Scientist: An arginine reaches out from a helix of the target, a bacterial FeoA domain protein, to meet the long CDR3 loop of a nanobody.

The target is: MVPLTLIKPNRRCKVRASRGRHRHRNEALGFVPGEVLTIIQSDQGNLIVSLKDSRYALNKDQANSILVEDFDEHA

The starting nanobody is: QVQLVESGGGSVQAGGSLRLSCAASGNTSSILAMGWFRQAPGKEREGVAALIRGFGITYYADSVKGRFTVSLDNAKNTVYLQMNSLKPEDTALYYCAAATDVVGIDTIRPEDYDYWGQGTQVTVSA

Co-folded model of the target and the binder:
């Protein structure tokens, strides 16, 4: 599993953990283990993501605190 | 820490225009989004417009779409709100706000914003 900032745009990934000082905020927003998200855009480490039909902007520190598993496209 | 100072408020007649400014200082590189909120007497604070840095994304409340424009001068760390075709119902105390960690894009929610200015009064007379 890797920090969310390492996932390329337009790929699905699954949240595995949150770490550090952002953990509680991440969990409150719904970035909890098992949830699927997509990275829509990135700029200078900041991300636009889609989670549960809502879009969020994350700074790079917030994004680095979210550990994910990359998904292949569905067969 | 981020400090926000609003300016440009005042009194105008309906149909008039005002331009609000909000200068950010301190750890301004941490700012992810800047937004404008307003609160009229006896009402809850509501989102007016917001801008996400670096992505070219702006949002507006339906009540101000087509009349208000939010913009950012990165060199001055200043966000602006151009208010045209003002109506008496636009009368409120206007607040600048900044978000540093995470912000929802599809709505302008006060709970996403970490830093707030003291507000500038806008009064629109009939």
């Amino acid at each position: 599993m890797v920090p969310l900032t390492l996932i390329k745009p337009n790929r699905r990934c699954k949240v595995r953990a949150s770490r550090g000082r952002h953990r509680h905020r991440n969990e409150a927003l719904g970035f909890v283990p098992g949830e699927v998200l997509t990275i829509i855009q990135s700029d200078q480490g900041n991300l636009i993501v889609s989670l549960k039909d809502s879009r969020y902007a994350l700074n790079k520190d917030q994004a680095n605190s979210i550990l994910v598993e990359d998904f292949d496209e569905h067969a | 820490q981020v400090q926000l100072v609003e300016s440009g408020g005042g009194s105008v007649q309906a149909g008039g225009s005002l331009r609000l400014s909000c200068a950010a200082s301190g750890n301004t590189s941490s700012i992810l989004a800047m937004g404008w909120f307003r609160q009229a007497p006896g009402k809850e604070r509501e989102g007016v417009a917001a801008l996400i840095r670096g992505f070219g994304i702006t949002y507006y409340a339906d009540s101000v779409k087509g009349r208000f424009t939010v913009s950012l001068d990165n060199a001055k760390n200043t966000v602006y709100l151009q208010m045209n075709s003002l109506k008496p119902e636009d009368t409120a105390l206007y607040y600048c706000a900044a978000a540093t960690d995470v912000v929802g894009i599809d709505t302008i929610r006060p709970e996403d914003y970490d830093y707030w200015g003291q507000g500038t009064q806008v009064t629109v007379s009939a």

Numbering runs sequentially along each chain, with no antibody scheme. How do the two fit together?

Colleague: The structures and binding changes are all computed, and none is confirmed by measurement. That arginine, R25, forms a salt bridge with the binder's D112. CDR3 lies along a target strand, with binder V103 and I105 making backbone hydrogen bonds to target A57 and R55. From CDR2, F55 covers target Q41 to D43 and N46 to I48.

Scientist: The first round is G104E, in the binder's CDR3. What happens?

Colleague: It is predicted to bind better and becomes the running best. Glycine only grazes target R55 and Y56, whereas glutamate packs against Y56 and hydrogen-bonds to S54, plausibly filling unused space. Binder D101 also gains a salt bridge to R25, although D106 loses its packing and hydrogen bond with R55.

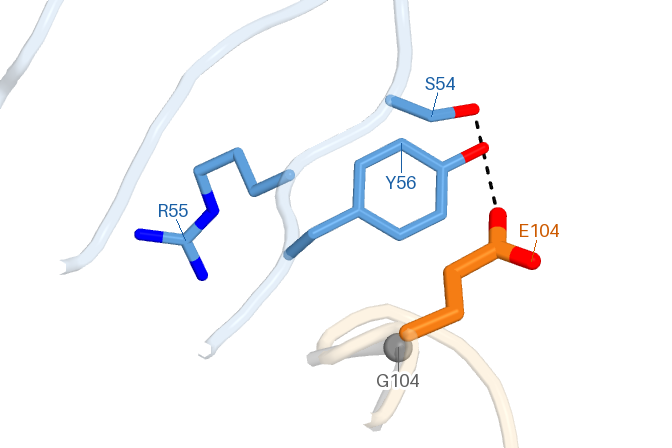
G104E beside target S54, R55 and Y56, with the old side chain gray, the new one orange and target residues blue. Here and below, any dashes link polar atoms that lie close in one sampled model; the description keeps to bonds found in a majority of the models.

Scientist: What about L32I, in CDR1?

Colleague: That replacement is predicted to be neutral. Isoleucine still rests on target A57 and L58 and trades N46 for N59, so a differently branched side chain of the same size seems to serve equally. L32 stays.

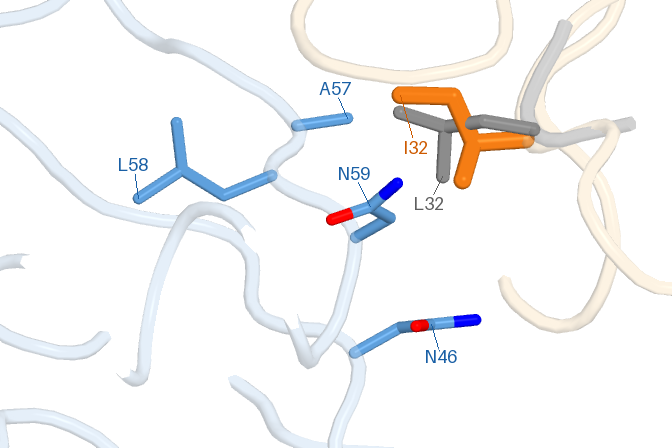
L32I near target N46, A57, L58 and N59.

Scientist: And L32T+D101L+V103W+D106L, across CDR1 and CDR3?

Colleague: The combination is predicted to bind far worse and is dropped. It has no reliable docked structure, so the new contacts are unknown. It removes the acids paired with target R25 and R55, shrinks the leucine resting on A57 and L58, and puts a bulky ring where the binder's backbone meets A57. Any of these could contribute.

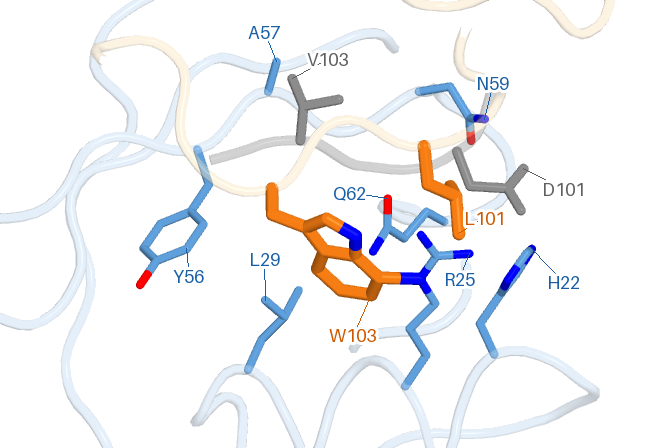
D101L and V103W among target H22, R25, Y56, A57 and N59.

Scientist: How does E111Q, farther along CDR3, compare with the running best?

Colleague: Binding is predicted to be unchanged, and E111 remains. A hydrogen bond from its backbone to target R25 gives way to a glancing contact, suggesting that neither this bond nor the charge is essential.

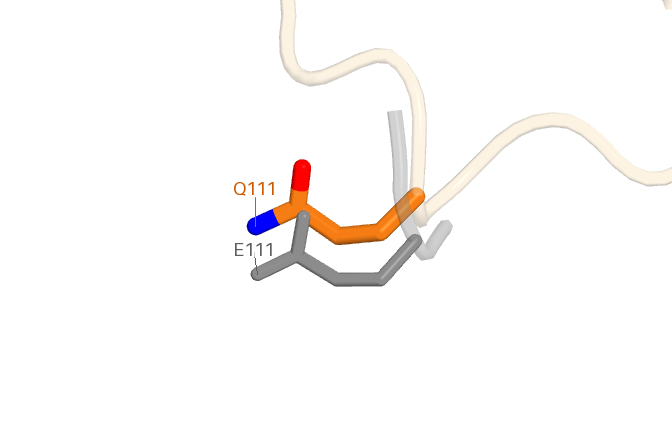
E111Q, with no target residue near enough to be drawn.

Scientist: What does V102Q+V103Y+E111Y+D114Y do, all within CDR3?

Colleague: It is predicted to weaken binding greatly and is discarded. Binder V102 normally nestles among target R25, L29, Y56, L58 and Q62, V103 bonds to A57, and E111 and D114 both engage R25. Crowding or the lost salt bridge from D114 could matter, but the variant cannot be placed on the target with confidence, and no single replacement can be blamed.

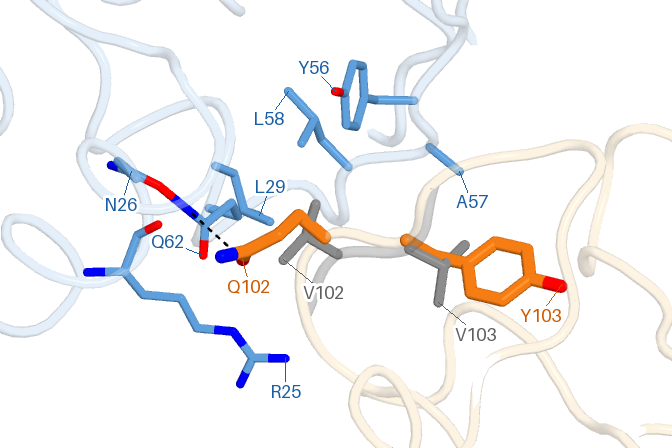
V102Q and V103Y among target R25, L29, Y56, A57, L58 and Q62.

Scientist: Next is I105V, in CDR3.

Colleague: Its predicted effect is neutral, so I105 is retained. The shorter valine no longer reaches target I48, but it keeps the backbone bond to R55 and the packing along R55, Y56 and A57, which apparently suffices.

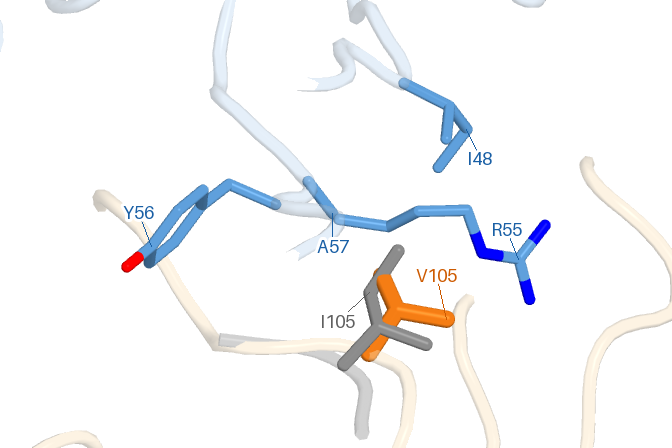
I105V beside target I48, R55, Y56 and A57.

Scientist: And its neighbor, D106E?

Colleague: This is predicted to strengthen binding, and it joins G104E in the running best. Both acids form a salt bridge with target R55, so the extra methylene may let the loop settle more comfortably. Elsewhere, binder I52 now packs against A57, while V102 gains a backbone hydrogen bond to R25 and loses touch with Y56.

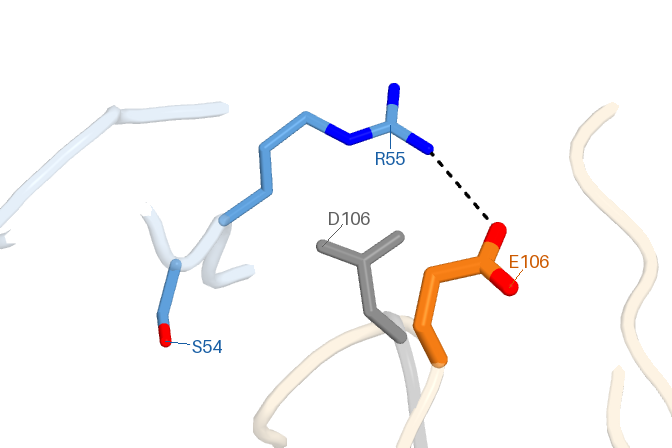
D106E beside target S54 and R55.

Scientist: How does I52V fare, in CDR2?

Colleague: It is predicted to bind about as well. Valine rests against target A57 just as isoleucine does, so the extra carbon seems dispensable. The running best keeps I52.

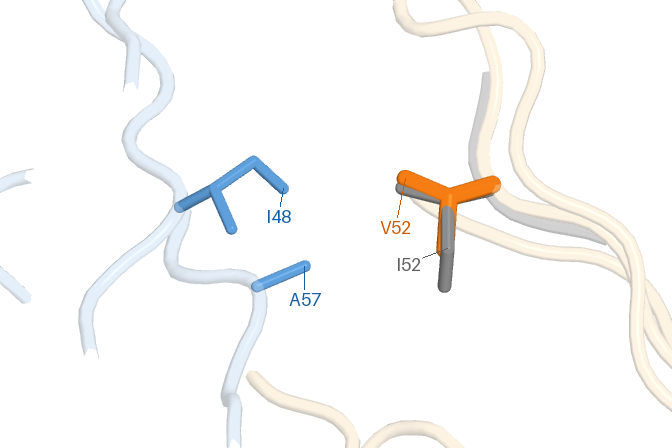
I52V near target I48 and A57.

Scientist: What of T100E, early in CDR3?

Colleague: The replacement is predicted to be neutral and is set aside in this round. Position 100 hydrogen-bonds to target N59 through its backbone, which glutamate supplies as readily as threonine.

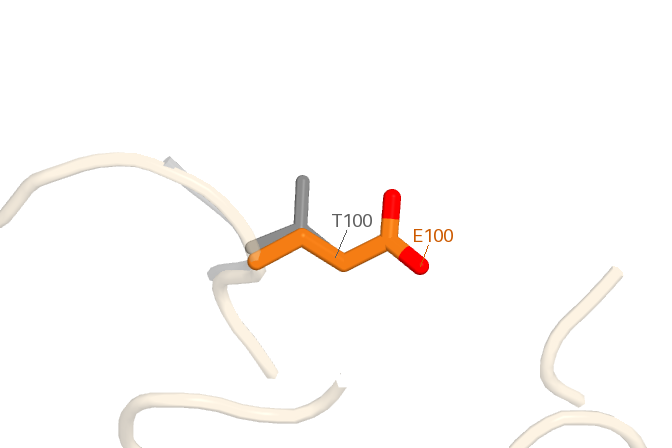
T100E, with no target residue within drawing range.

Scientist: Back in CDR2, what comes of G54N?

Colleague: No change in binding is predicted, and G54 stays. Like glycine, asparagine only brushes target D43, so its amide seems to find no useful partner.

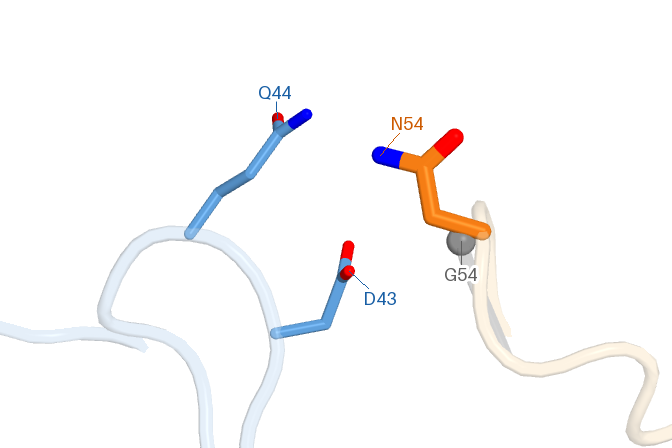
G54N near target D43 and Q44.

Scientist: And T100N?

Colleague: It is predicted to bind much like the running best and is not adopted. The backbone bond to target N59 persists, again suggesting that the side chain here contributes little.

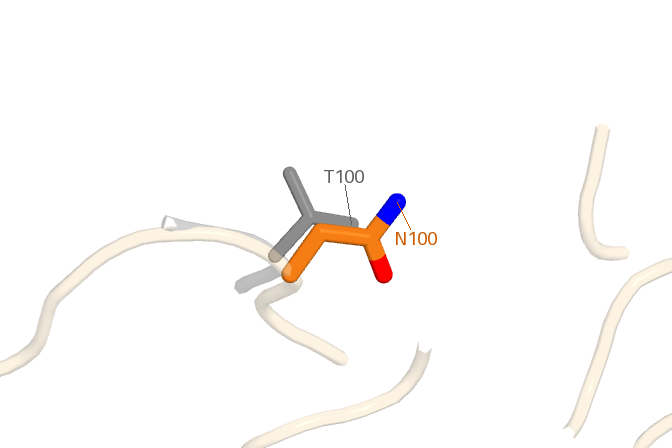
T100N, with no target residue close enough to appear.

Scientist: What happens with G54D?

Colleague: The prediction is neutral, and glycine remains. Aspartate brings a negative charge close to the target's own D43, and binder L32 loses contact with N46. Both sound unfavorable, but water may screen the repulsion at this edge of the interface.

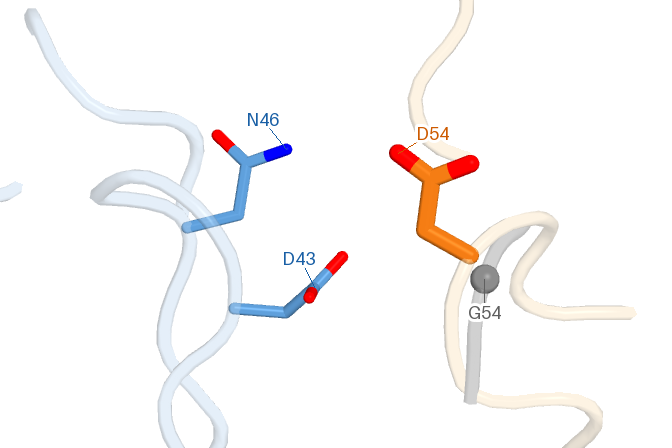
G54D near target D43 and N46.

Scientist: And the opposite charge, G54K?

Colleague: That too is predicted to leave binding unchanged and is passed over. Lysine skims target D43 and N46 without forming a salt bridge. Binder I105 gains packing on A57, while L32 loses N46. A nearby opposite charge evidently does not guarantee a useful pair.

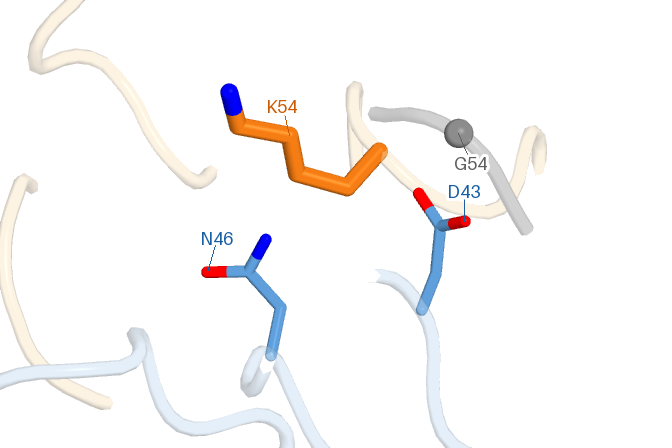
G54K near target D43 and N46.

Scientist: How about D101T, in CDR3?

Colleague: It is predicted to be neutral, so D101 stays for this round. Threonine gives up the side-chain hydrogen bond to target N59 but preserves the bond between their backbones, which may be the more important link.

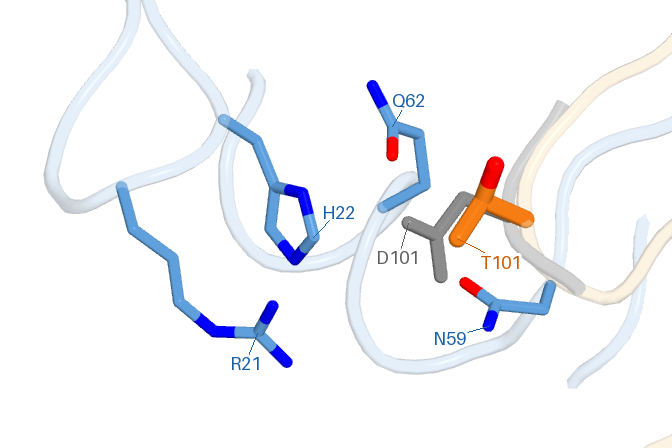
D101T near target R21, H22, N59 and Q62.

Scientist: What does E104T do?

Colleague: Predicted binding holds level, and E104 is kept. Threonine loses the hydrogen bond to target S54 but still packs against Y56, and binder I105 gains contact with A57. The earlier gain over glycine may therefore reflect covering Y56, or a less flexible backbone, more than charge.

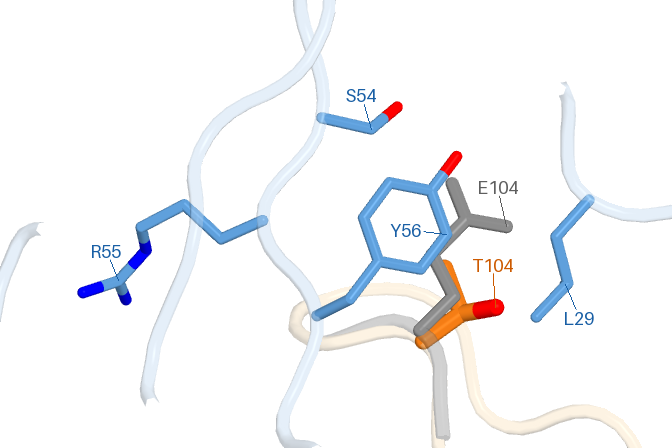
E104T near target L29, S54, R55 and Y56.

Scientist: Then V102S, in the same loop?

Colleague: It is predicted to bind about equally, leaving V102 in place. Serine loses the packing against target R25, L29 and Q62, keeps L58 and the backbone bond to R25, and adds hydrogen bonds to R25 and Q62. This hollow has both oily and polar walls, so polar bonds may compensate for lost packing.

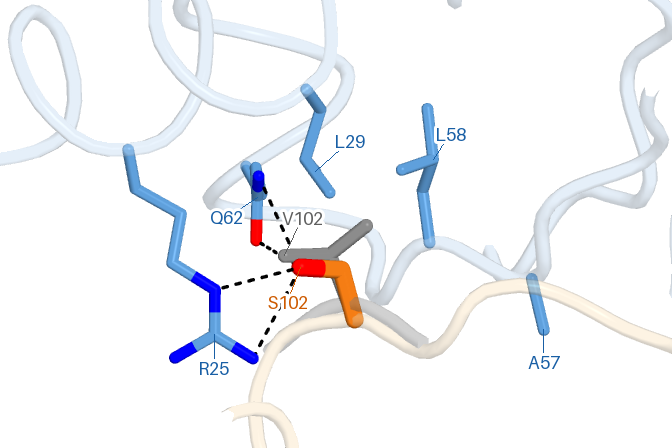
V102S among target R25, L29, A57, L58 and Q62.

Scientist: What about I52M, in CDR2?

Colleague: A neutral effect is predicted, and it is not carried forward. Methionine makes only faint contact with target A57, while binder E106 gains packing on R55 and a hydrogen bond to its backbone. These shifts may cancel.

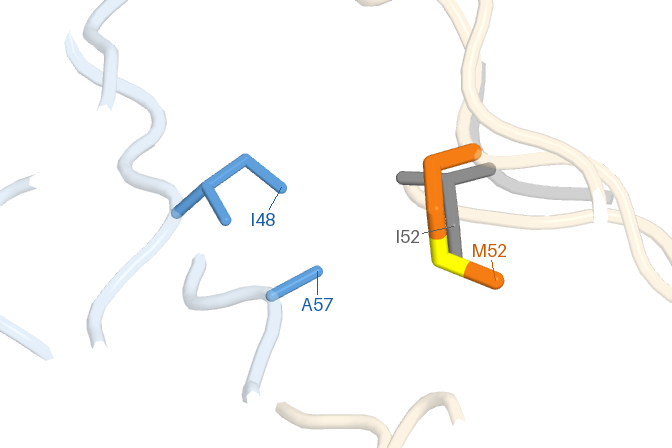
I52M near target I48 and A57.

Scientist: And L32F, in CDR1?

Colleague: This replacement is predicted to be deleterious, so L32 stays. Phenylalanine keeps target N46, A57 and L58 and adds N59, and binder I105 gains A57, so the contacts do not explain the loss. Since isoleucine is tolerated, the larger, rigid ring may fit awkwardly.

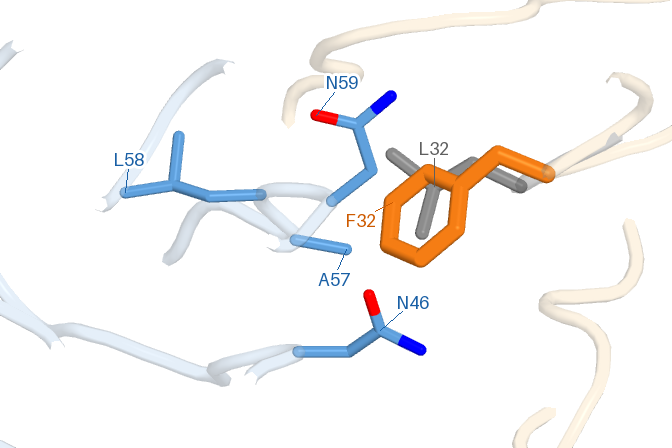
L32F against target N46, A57, L58 and N59.

Scientist: How does T100E+D101F+I108L+P110E fare, all in CDR3?

Colleague: It is predicted to bind better and becomes the running best. Binder E100 and F101 preserve the backbone bonds to target N59, and the phenylalanine trades aspartate's side-chain bond for packing against H22 and Q62. Positions 108 and 110 have no lasting target contact before or after. Target R25 loses its salt bridge with D112 and its bond to the V102 backbone. The ring is a plausible contributor, and T100E alone is predicted to be neutral, but nothing separates F101 from the other changes.

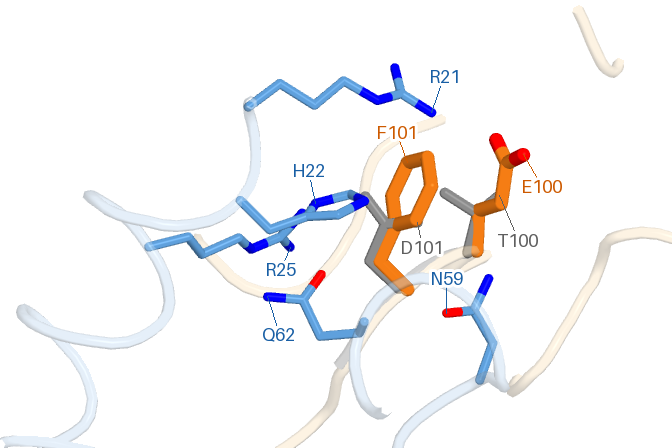
D101F and T100E near target R21, H22, R25, N59 and Q62.

Scientist: Which design is best overall?

Colleague: That one, carrying T100E+D101F+G104E+D106E+I108L+P110E. It is predicted to bind far better than the starting nanobody, and its interface is modelled with confidence.

Its sequence is: QVQLVESGGGSVQAGGSLRLSCAASGNTSSILAMGWFRQAPGKEREGVAALIRGFGITYYADSVKGRFTVSLDNAKNTVYLQMNSLKPEDTALYYCAAAEFVVEIETLREEDYDYWGQGTQVTVSA

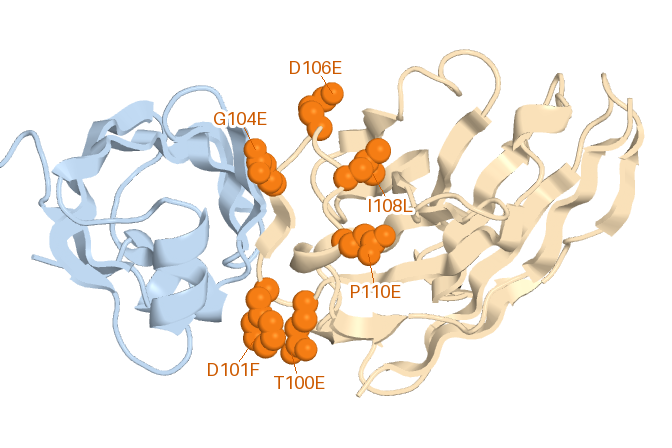
The whole final complex, with the target pale blue, the binder pale orange and side chains that differ from the start as orange spheres.

Scientist: So what does this target want from a binder?

Colleague: The predictions favor a CDR3 whose backbone pairs with target R55, A57 and N59, through binder positions 105, 103, 101 and 100. Along it, they favor valine or serine at 102, glutamate or threonine over glycine at 104 against Y56, and isoleucine or valine at 105. Phenylalanine at 101 suits H22 and Q62, though it is only seen in combination. Glutamate is preferred to aspartate at 106, although its bridge to R55 is not evident in the final model. There, target R25 is held by the D114 salt bridge and the backbones of 111 and 112.

Outside CDR3, the predictions favor leucine or isoleucine at 32. Binder F55 and I57 cover the surface around target I48, but neither is varied. The replacements tried alone at 52, 54, 100 and 111 offer no predicted gain. Avoid phenylalanine at 32, and be wary of combining a large aromatic at 103 with the loss of acids facing R25 or R55, a pattern shared by both designs predicted to bind far worse.